A methionine on a helix of HPr, the phosphocarrier protein from Bacillota, is the landmark of this site. It belongs to a mostly nonpolar patch, next to a strand that offers a phenylalanine ring and backbone groups for hydrogen bonding. The binder is a nanobody. All structures and outcomes here are computed predictions about the interface, with nothing measured.

Target sequence: MIEKTVKIENELGLHARPAALFVRECSKYKSEIYLKKNDFQINAKSIMGIMAMGISEGDEVEIIVDGPDEERAMSEIVKVLEEL

Starting nanobody: QVQLQESGGGLVQPGGSLRLSCAASGRITSNNGMSWFRQAPGKEREFVAVAAASGSRTFYADSVQGRFTVSRDDAKNTVYLQMNSLKPEDTAVYYCAIFDILKAEGEYEYWGQGTQVTVSS

Predicted structure:
């Protein structure tokens, strides 16, 4: 299990099209992937969960990845968040 | 398995209001999120609103922000969508869905049959 905190730099945050792209990337990996903000945790492979978190530009979000491909998954999903 | 039934749709004039309800057949817990989607003729189904954490966390599509309010009554296993200042572009079939915030897409996801909302003079 690995954890990393990232700051959301995208001006639209993580909703609508950016959220759909992020969920699609997360879903490629076998690892469980969660996002946590302010004691609220959701499965990063769920579009409805991502929407419910309400992630805006400037938010800090903890990424939690646990599984056999966790290092590759963390590396790639962080890149996706930076490229949104 | 959870069954969902939407109600409260109908015909309303522009600027009017409607309140949609969605009753679940089972107990709603704090791990459940409840959401509204809509589908207009010839368009893809689109997100409208979601309520999670027993209603304390909500989020809205930009197109409805400030006009629609989602709320939950977990004692009645029901989610509501209050729609104000309705516009013709809000015309669609409205669906409610229930999901688990800790599950991946599709692992715990149930949909209602939909209720028609028509905003027209």

Numbering runs sequentially along each chain and follows no antibody scheme. That methionine is target Met48, and at the start it meets the nanobody's framework Phe37 and CDR3 residues Phe99 and Glu109. CDR2 covers target Phe40, Met51 and Ala52, while CDR3 forms backbone hydrogen bonds with target Asn43 and Lys45. Each candidate is built on the best design so far and compared with it.

A104S makes predicted binding much weaker. Ala104 in CDR3 rests against target Lys45, and with serine there the complex has no reliable predicted arrangement. A hydroxyl is costly to bury without a partner, which may be the trouble, but there are no new contacts to check that against.

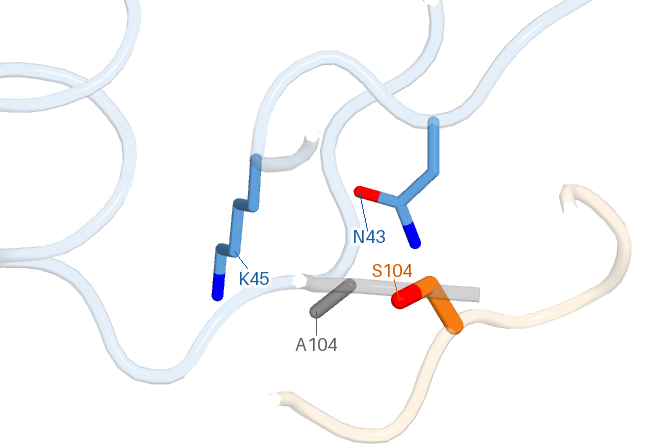
A104S overlaid on the earlier pose near target Asn43 and Lys45, with the old side chain gray, the new one orange and target residues blue. Dashes in these pictures mark polar contacts in a single prediction; a bond that most other predictions lack is treated as absent in the text.

With A104F, modelled binding suffers badly. The methyl beside target Lys45 becomes a large ring, and again the nanobody cannot be placed with confidence. This part of the loop runs close to the target backbone, so lack of room is a plausible cause. Alanine stays.

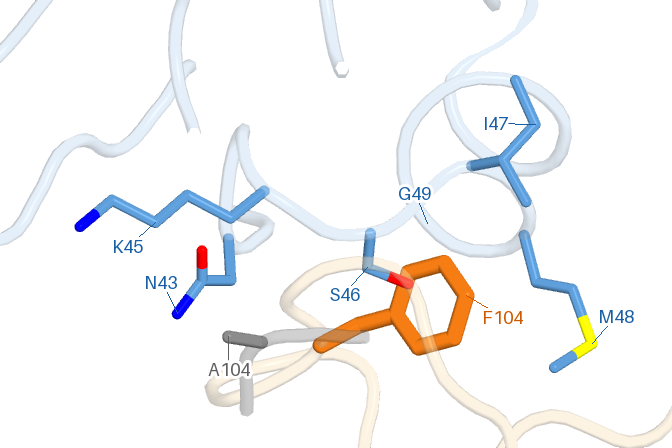
A104F overlaid on the earlier pose, with target Asn43 and Lys45 through Gly49.

Let's talk about F59T. It is predicted to help binding, and it is carried forward. Phe59 in CDR2 lies against target His15 and Met51. Threonine gives up the histidine, but still touches Met51 and adds a hydrogen bond to its backbone. This suggests that a short polar side chain suits this part of the helix better than a broad ring.

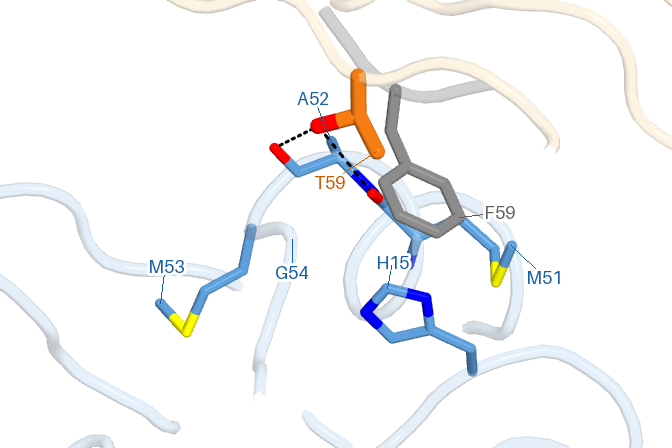
F59T beside target His15 and Met51 through Gly54.

A104D makes computed binding far weaker. In the best design so far, Ala104 only grazes target Asn43, Lys45 and Ser46, yet aspartate leaves no dependable model of the complex. A nearby lysine does not guarantee a salt bridge, and stripping water from a carboxylate may cost more than this spot can repay.

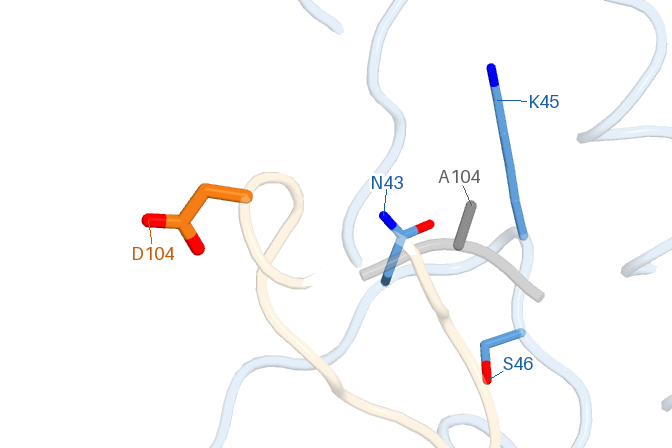
A104D overlaid on the earlier pose near target Asn43, Lys45 and Ser46.

As for A53H, predicted binding suffers. Ala53 in CDR2 sits against target Phe40, whereas histidine finds no lasting contact. The nanobody's Arg57 also ceases to lie near the like charge of target Lys37, but any relief is evidently insufficient. Losing the small, close contact with the ring may be what hurts, and the change is dropped.

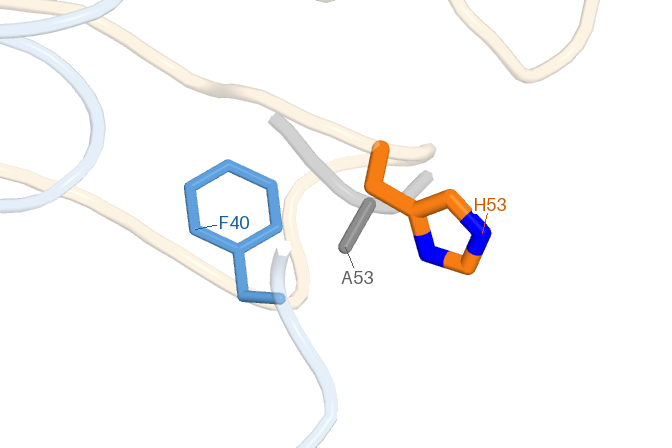
A53H beside target Phe40.

Take L102A next. It greatly hurts predicted binding. Leu102 in CDR3 leans on target Tyr34 and Gln41, and its backbone hydrogen bonds to Asn43. With alanine, no trustworthy placement emerges. Alanine has the same backbone groups, so the likely loss is the reach of leucine's side chain across the target's strands.

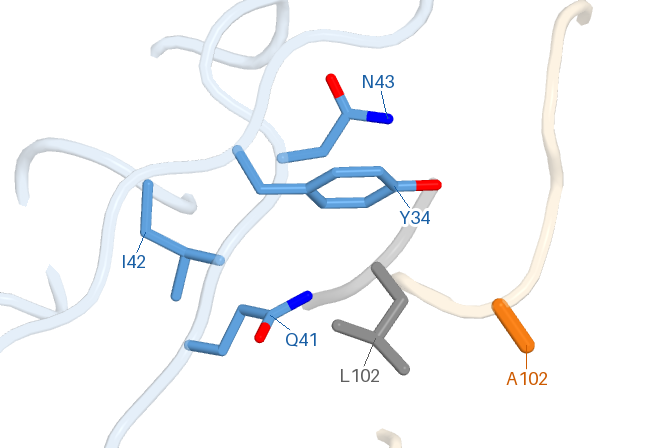
L102A overlaid on the earlier pose, with target Tyr34, Gln41, Ile42 and Asn43.

V50F makes predicted binding much stronger. Val50 in CDR2 touches only target Ala52, while phenylalanine spans both that residue and target Phe40. The ring probably fills the space between helix and strand, giving the target's aromatic side chain an aromatic partner.

The neighbors adjust too. The nanobody's Ala52 and Ala53 come away from target Phe40, and its Phe37 gains contact with target Met51. Thr59 loses its hydrogen bond to the backbone of target Met51 and settles against target Ala52. The best design so far now carries V50F/F59T.

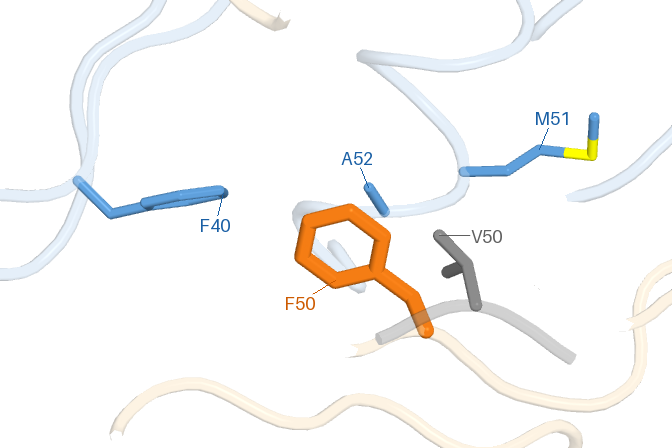
V50F with target Phe40, Met51 and Ala52.

In the case of L102P, modelled binding suffers severely. Leu102 now contacts target Gln41 and still makes its backbone hydrogen bond to Asn43, while the proline version yields no convincing complex. Proline lacks leucine's reach, has no amide hydrogen and restricts the backbone, and any of these could upset pairing with a strand.

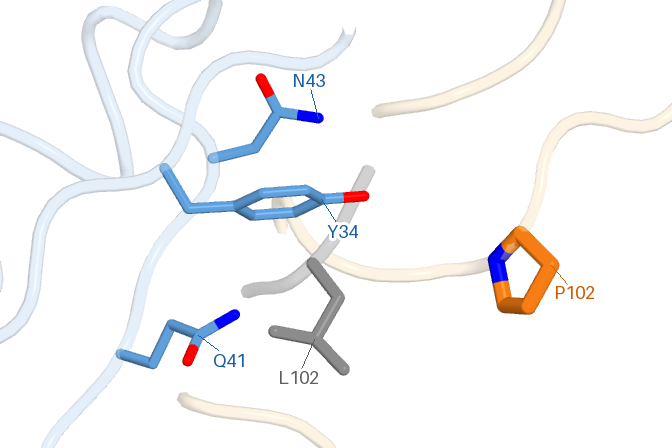
L102P overlaid on the earlier pose near target Tyr34, Gln41 and Asn43.

Consider E105Y. It hurts computed binding a great deal. Glu105 in CDR3 pairs its backbone with that of target Lys45 and also hydrogen bonds to the backbone of Ile47. Tyrosine keeps the pairing but merely rests against Ile47, and the nanobody's Leu102 loses touch with target Gln41. Backbone amides at the start of a helix are good partners for a carboxylate, which may be why a nonpolar contact is such a poor trade.

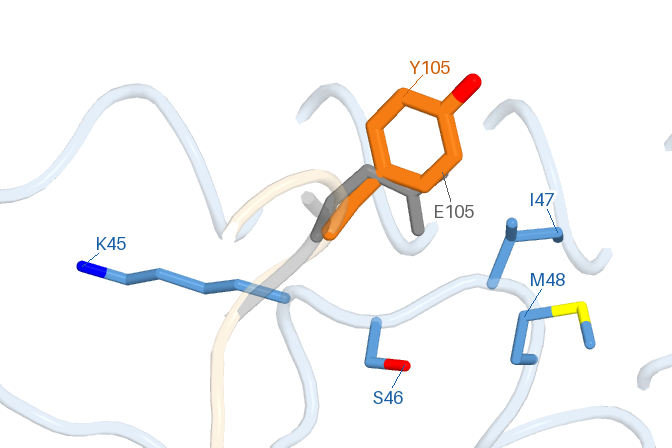
E105Y with target Lys45, Ser46, Ile47 and Met48.

F99L makes expected binding much weaker. Phe99 in CDR3 covers target Met48 and Gly49, and leucine leaves the binding arrangement uncertain. Glycine exposes a flat spot on a helix, and methionine sits well against aromatic rings, so the shape of phenylalanine probably matters as well as its greasiness.

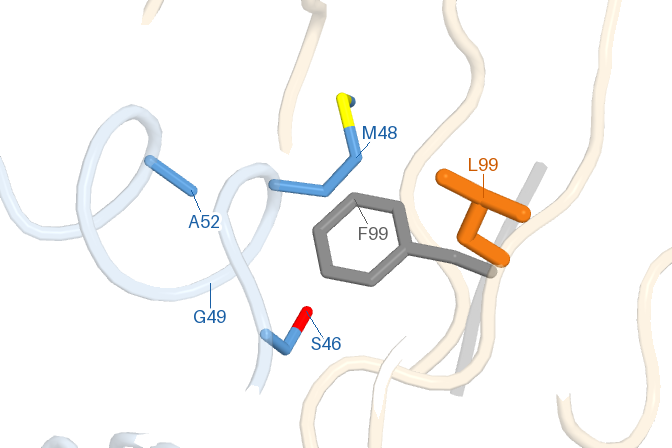
F99L near target Ser46, Met48, Gly49 and Ala52.

On the matter of F99I, predicted binding also suffers heavily. The ring over target Met48 and Gly49 is gone, and no reliable complex takes shape. Isoleucine and leucine branch differently but fare alike, which supports the inference that this patch needs a larger, flatter partner. Phe99 stays.

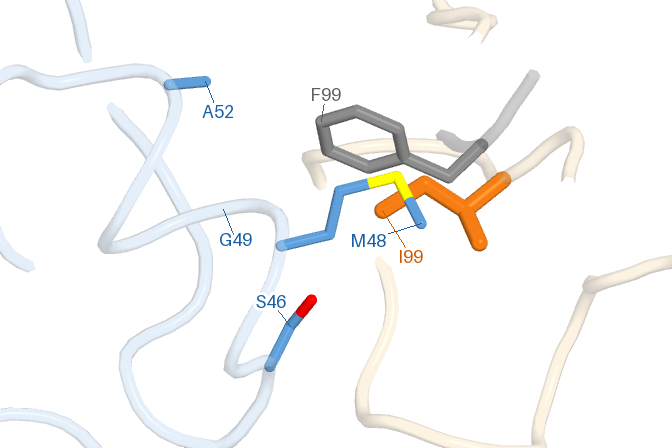
F99I near target Ser46, Met48, Gly49 and Ala52.

Let's look at T59I. It sharply hurts modelled binding. In the best design so far, Thr59 touches target Ala52 and hydrogen bonds to its backbone. Isoleucine does neither and meets target Gly54 instead, while the nanobody's Glu109 picks up contact with target Met48. Threonine has now outperformed both phenylalanine and isoleucine here, pointing to its hydroxyl, its small size or both.

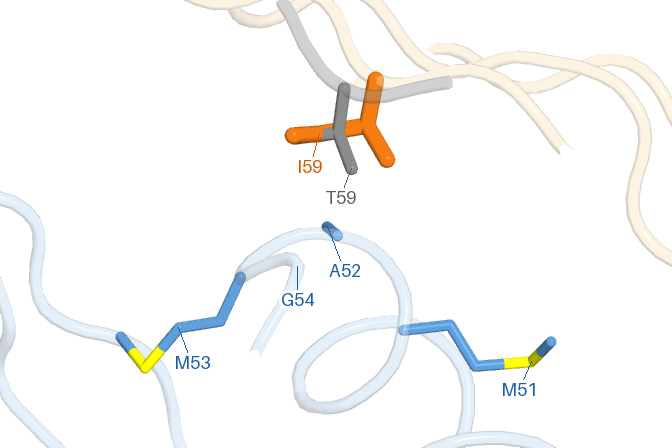
T59I beside target Met51, Ala52, Met53 and Gly54.

F50A makes predicted binding far weaker. Phe50 bridges target Phe40 and Ala52, and cutting it back to a methyl leaves no credible placement for the nanobody. Both alanine and valine fall well short of phenylalanine, as one would expect if there is a gap here that takes a large side chain to fill.

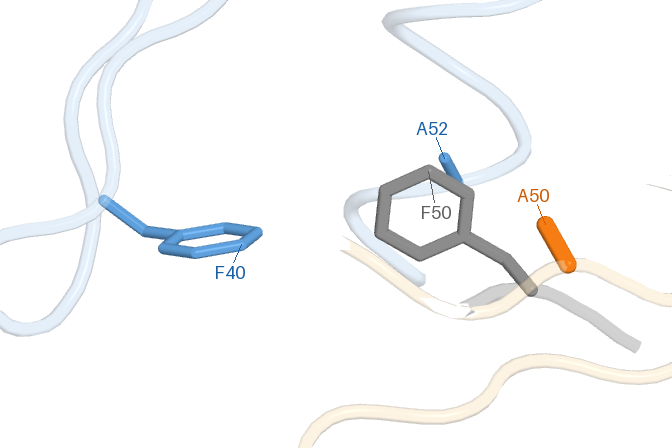
F50A with target Phe40 and Ala52.

With A104P, computed binding is essentially unaffected, so alanine is retained. Where Ala104 brushes target Asn43, Lys45 and Ser46, proline makes firmer contact with Asn43. Set beside serine, phenylalanine and aspartate, this suggests that the position needs something both compact and nonpolar. The loop can apparently accommodate proline's restricted backbone at this point.

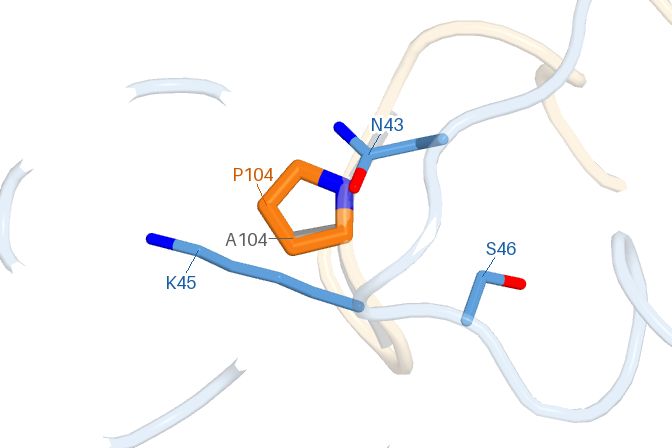
A104P near target Asn43, Lys45 and Ser46.

Now for R57G. It does predicted binding a lot of harm. Arg57 in CDR2 lies near the positive charge of target Lys37, but it also rests on Phe40 and hydrogen bonds to the backbone of Met53. Glycine holds no stable contact. In CDR3, Ile101 loses target Phe40 and Leu102 loses target Gln41. New contacts from framework Phe47 to target Ala52 and from Glu109 to target Met48 do not compensate. Lost packing or a looser CDR2 could be responsible.

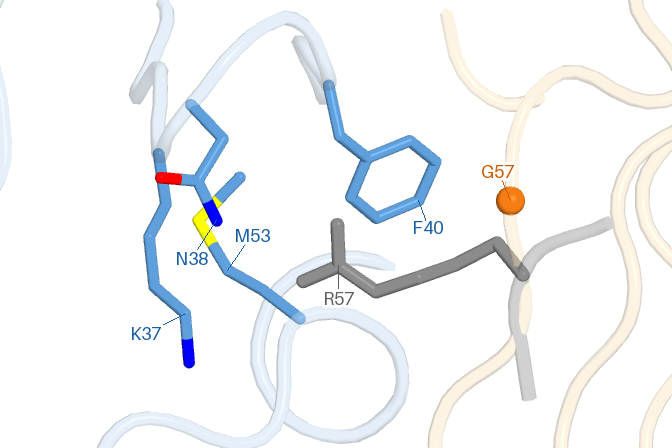
R57G with target Lys37, Asn38, Phe40 and Met53.

L102A, this time on the V50F/F59T background, again makes modelled binding much weaker. Here there is a structure to interpret: alanine preserves the backbone hydrogen bond to target Asn43 but loses leucine's contact with Gln41, while the neighboring Ile101 gains target Ile42. That strengthens the case that the leucine side chain contributes in its own right.

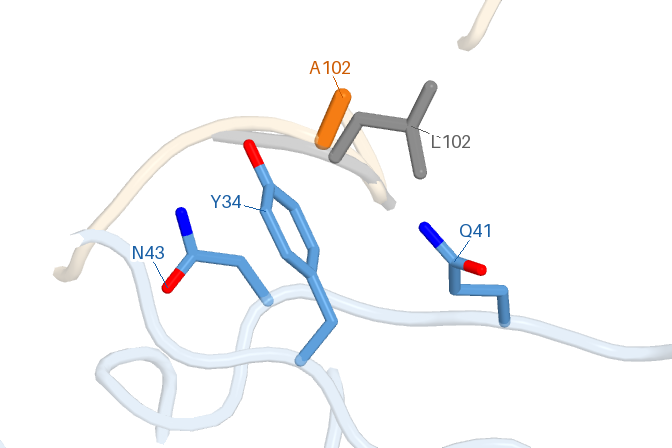
L102A near target Tyr34, Gln41 and Asn43.

As for I101F, predicted binding suffers greatly. Ile101 in CDR3 touches target Phe40 and pairs with the backbone of Asn43. Phenylalanine keeps both interactions and adds target Ile42, and the nanobody's Glu109 reaches target Met48. The contacts do not explain this result, a reminder that touching more of the target need not improve a design.

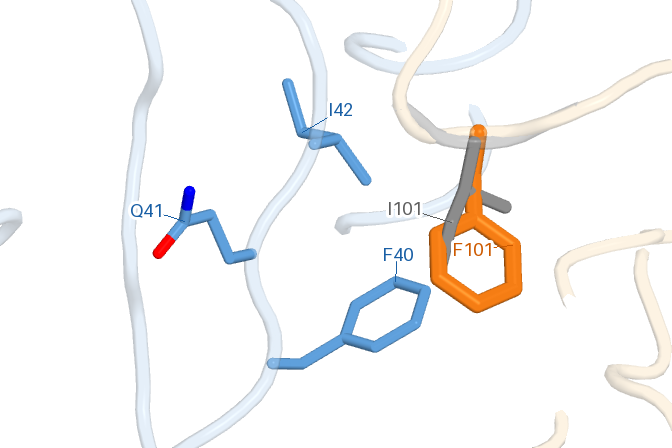
I101F with target Phe40, Gln41 and Ile42.

Let's talk about R57T. It leaves expected binding about the same, and arginine is kept. Threonine still lies against target Phe40, but sheds both the hydrogen bond to the backbone of target Met53 and the like-charge approach to Lys37. Those effects may cancel. Given the glycine result, the useful feature seems to be a side chain against Phe40, with no need for a positive charge.

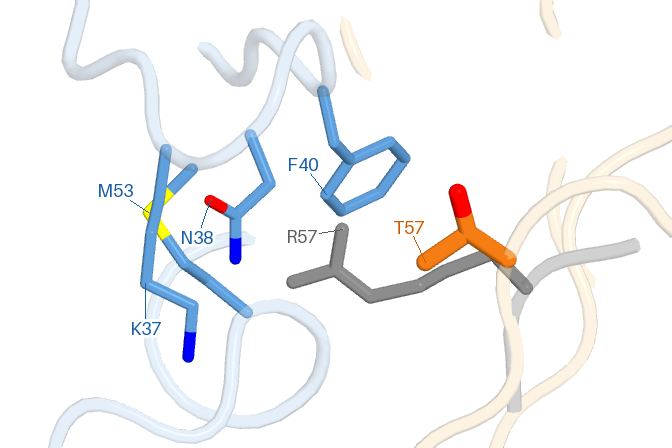
R57T with target Lys37, Asn38, Phe40 and Met53.

The best design overall is V50F/F59T. Its interface is modelled with confidence, and it is predicted to bind far better than the starting nanobody.

Final sequence: QVQLQESGGGLVQPGGSLRLSCAASGRITSNNGMSWFRQAPGKEREFVAFAAASGSRTTYADSVQGRFTVSRDDAKNTVYLQMNSLKPEDTAVYYCAIFDILKAEGEYEYWGQGTQVTVSS

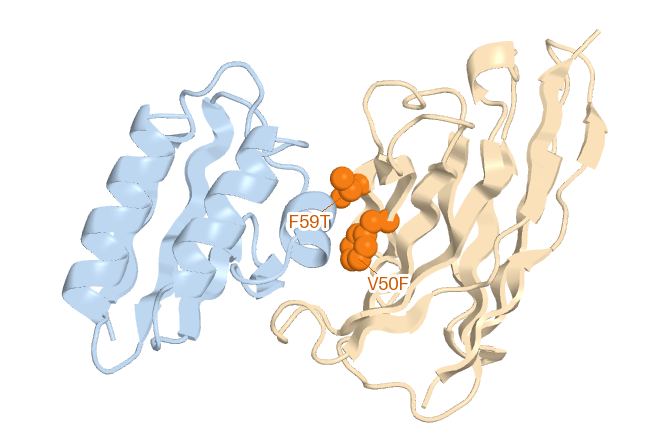
The whole final complex, with HPr pale blue, the nanobody pale orange and the side chains changed by V50F/F59T as orange spheres.

For this target, the predictions favor aromatic cover over the nonpolar helix. The nanobody's Phe99 lies on target Met48 and Gly49, and its Phe50 links target Ala52 to Phe40. Smaller aliphatic residues fare much worse at both positions. Framework Phe37, Phe47 and Trp111 complete the cover over target Met48 and Met51, though no candidate tests them.

Around that core, the predictions favor hydrogen bonds to the target backbone, from a small hydroxyl side chain at binder position 59 and a glutamate at 105. Along the target strand they prefer Ile101 and Leu102, whose backbones bond to target Asn43 while their side chains meet target Phe40 and Gln41. Binder position 104 does best with compact, nonpolar alanine or proline, and position 57 accepts arginine or threonine against target Phe40.

The choices to avoid in the binder, on the same computed evidence, are aromatic rings at 101, 104 or 105, serine or aspartate at 104, larger nonpolar residues at 59, histidine at 53, glycine at 57, and alanine or proline at 102.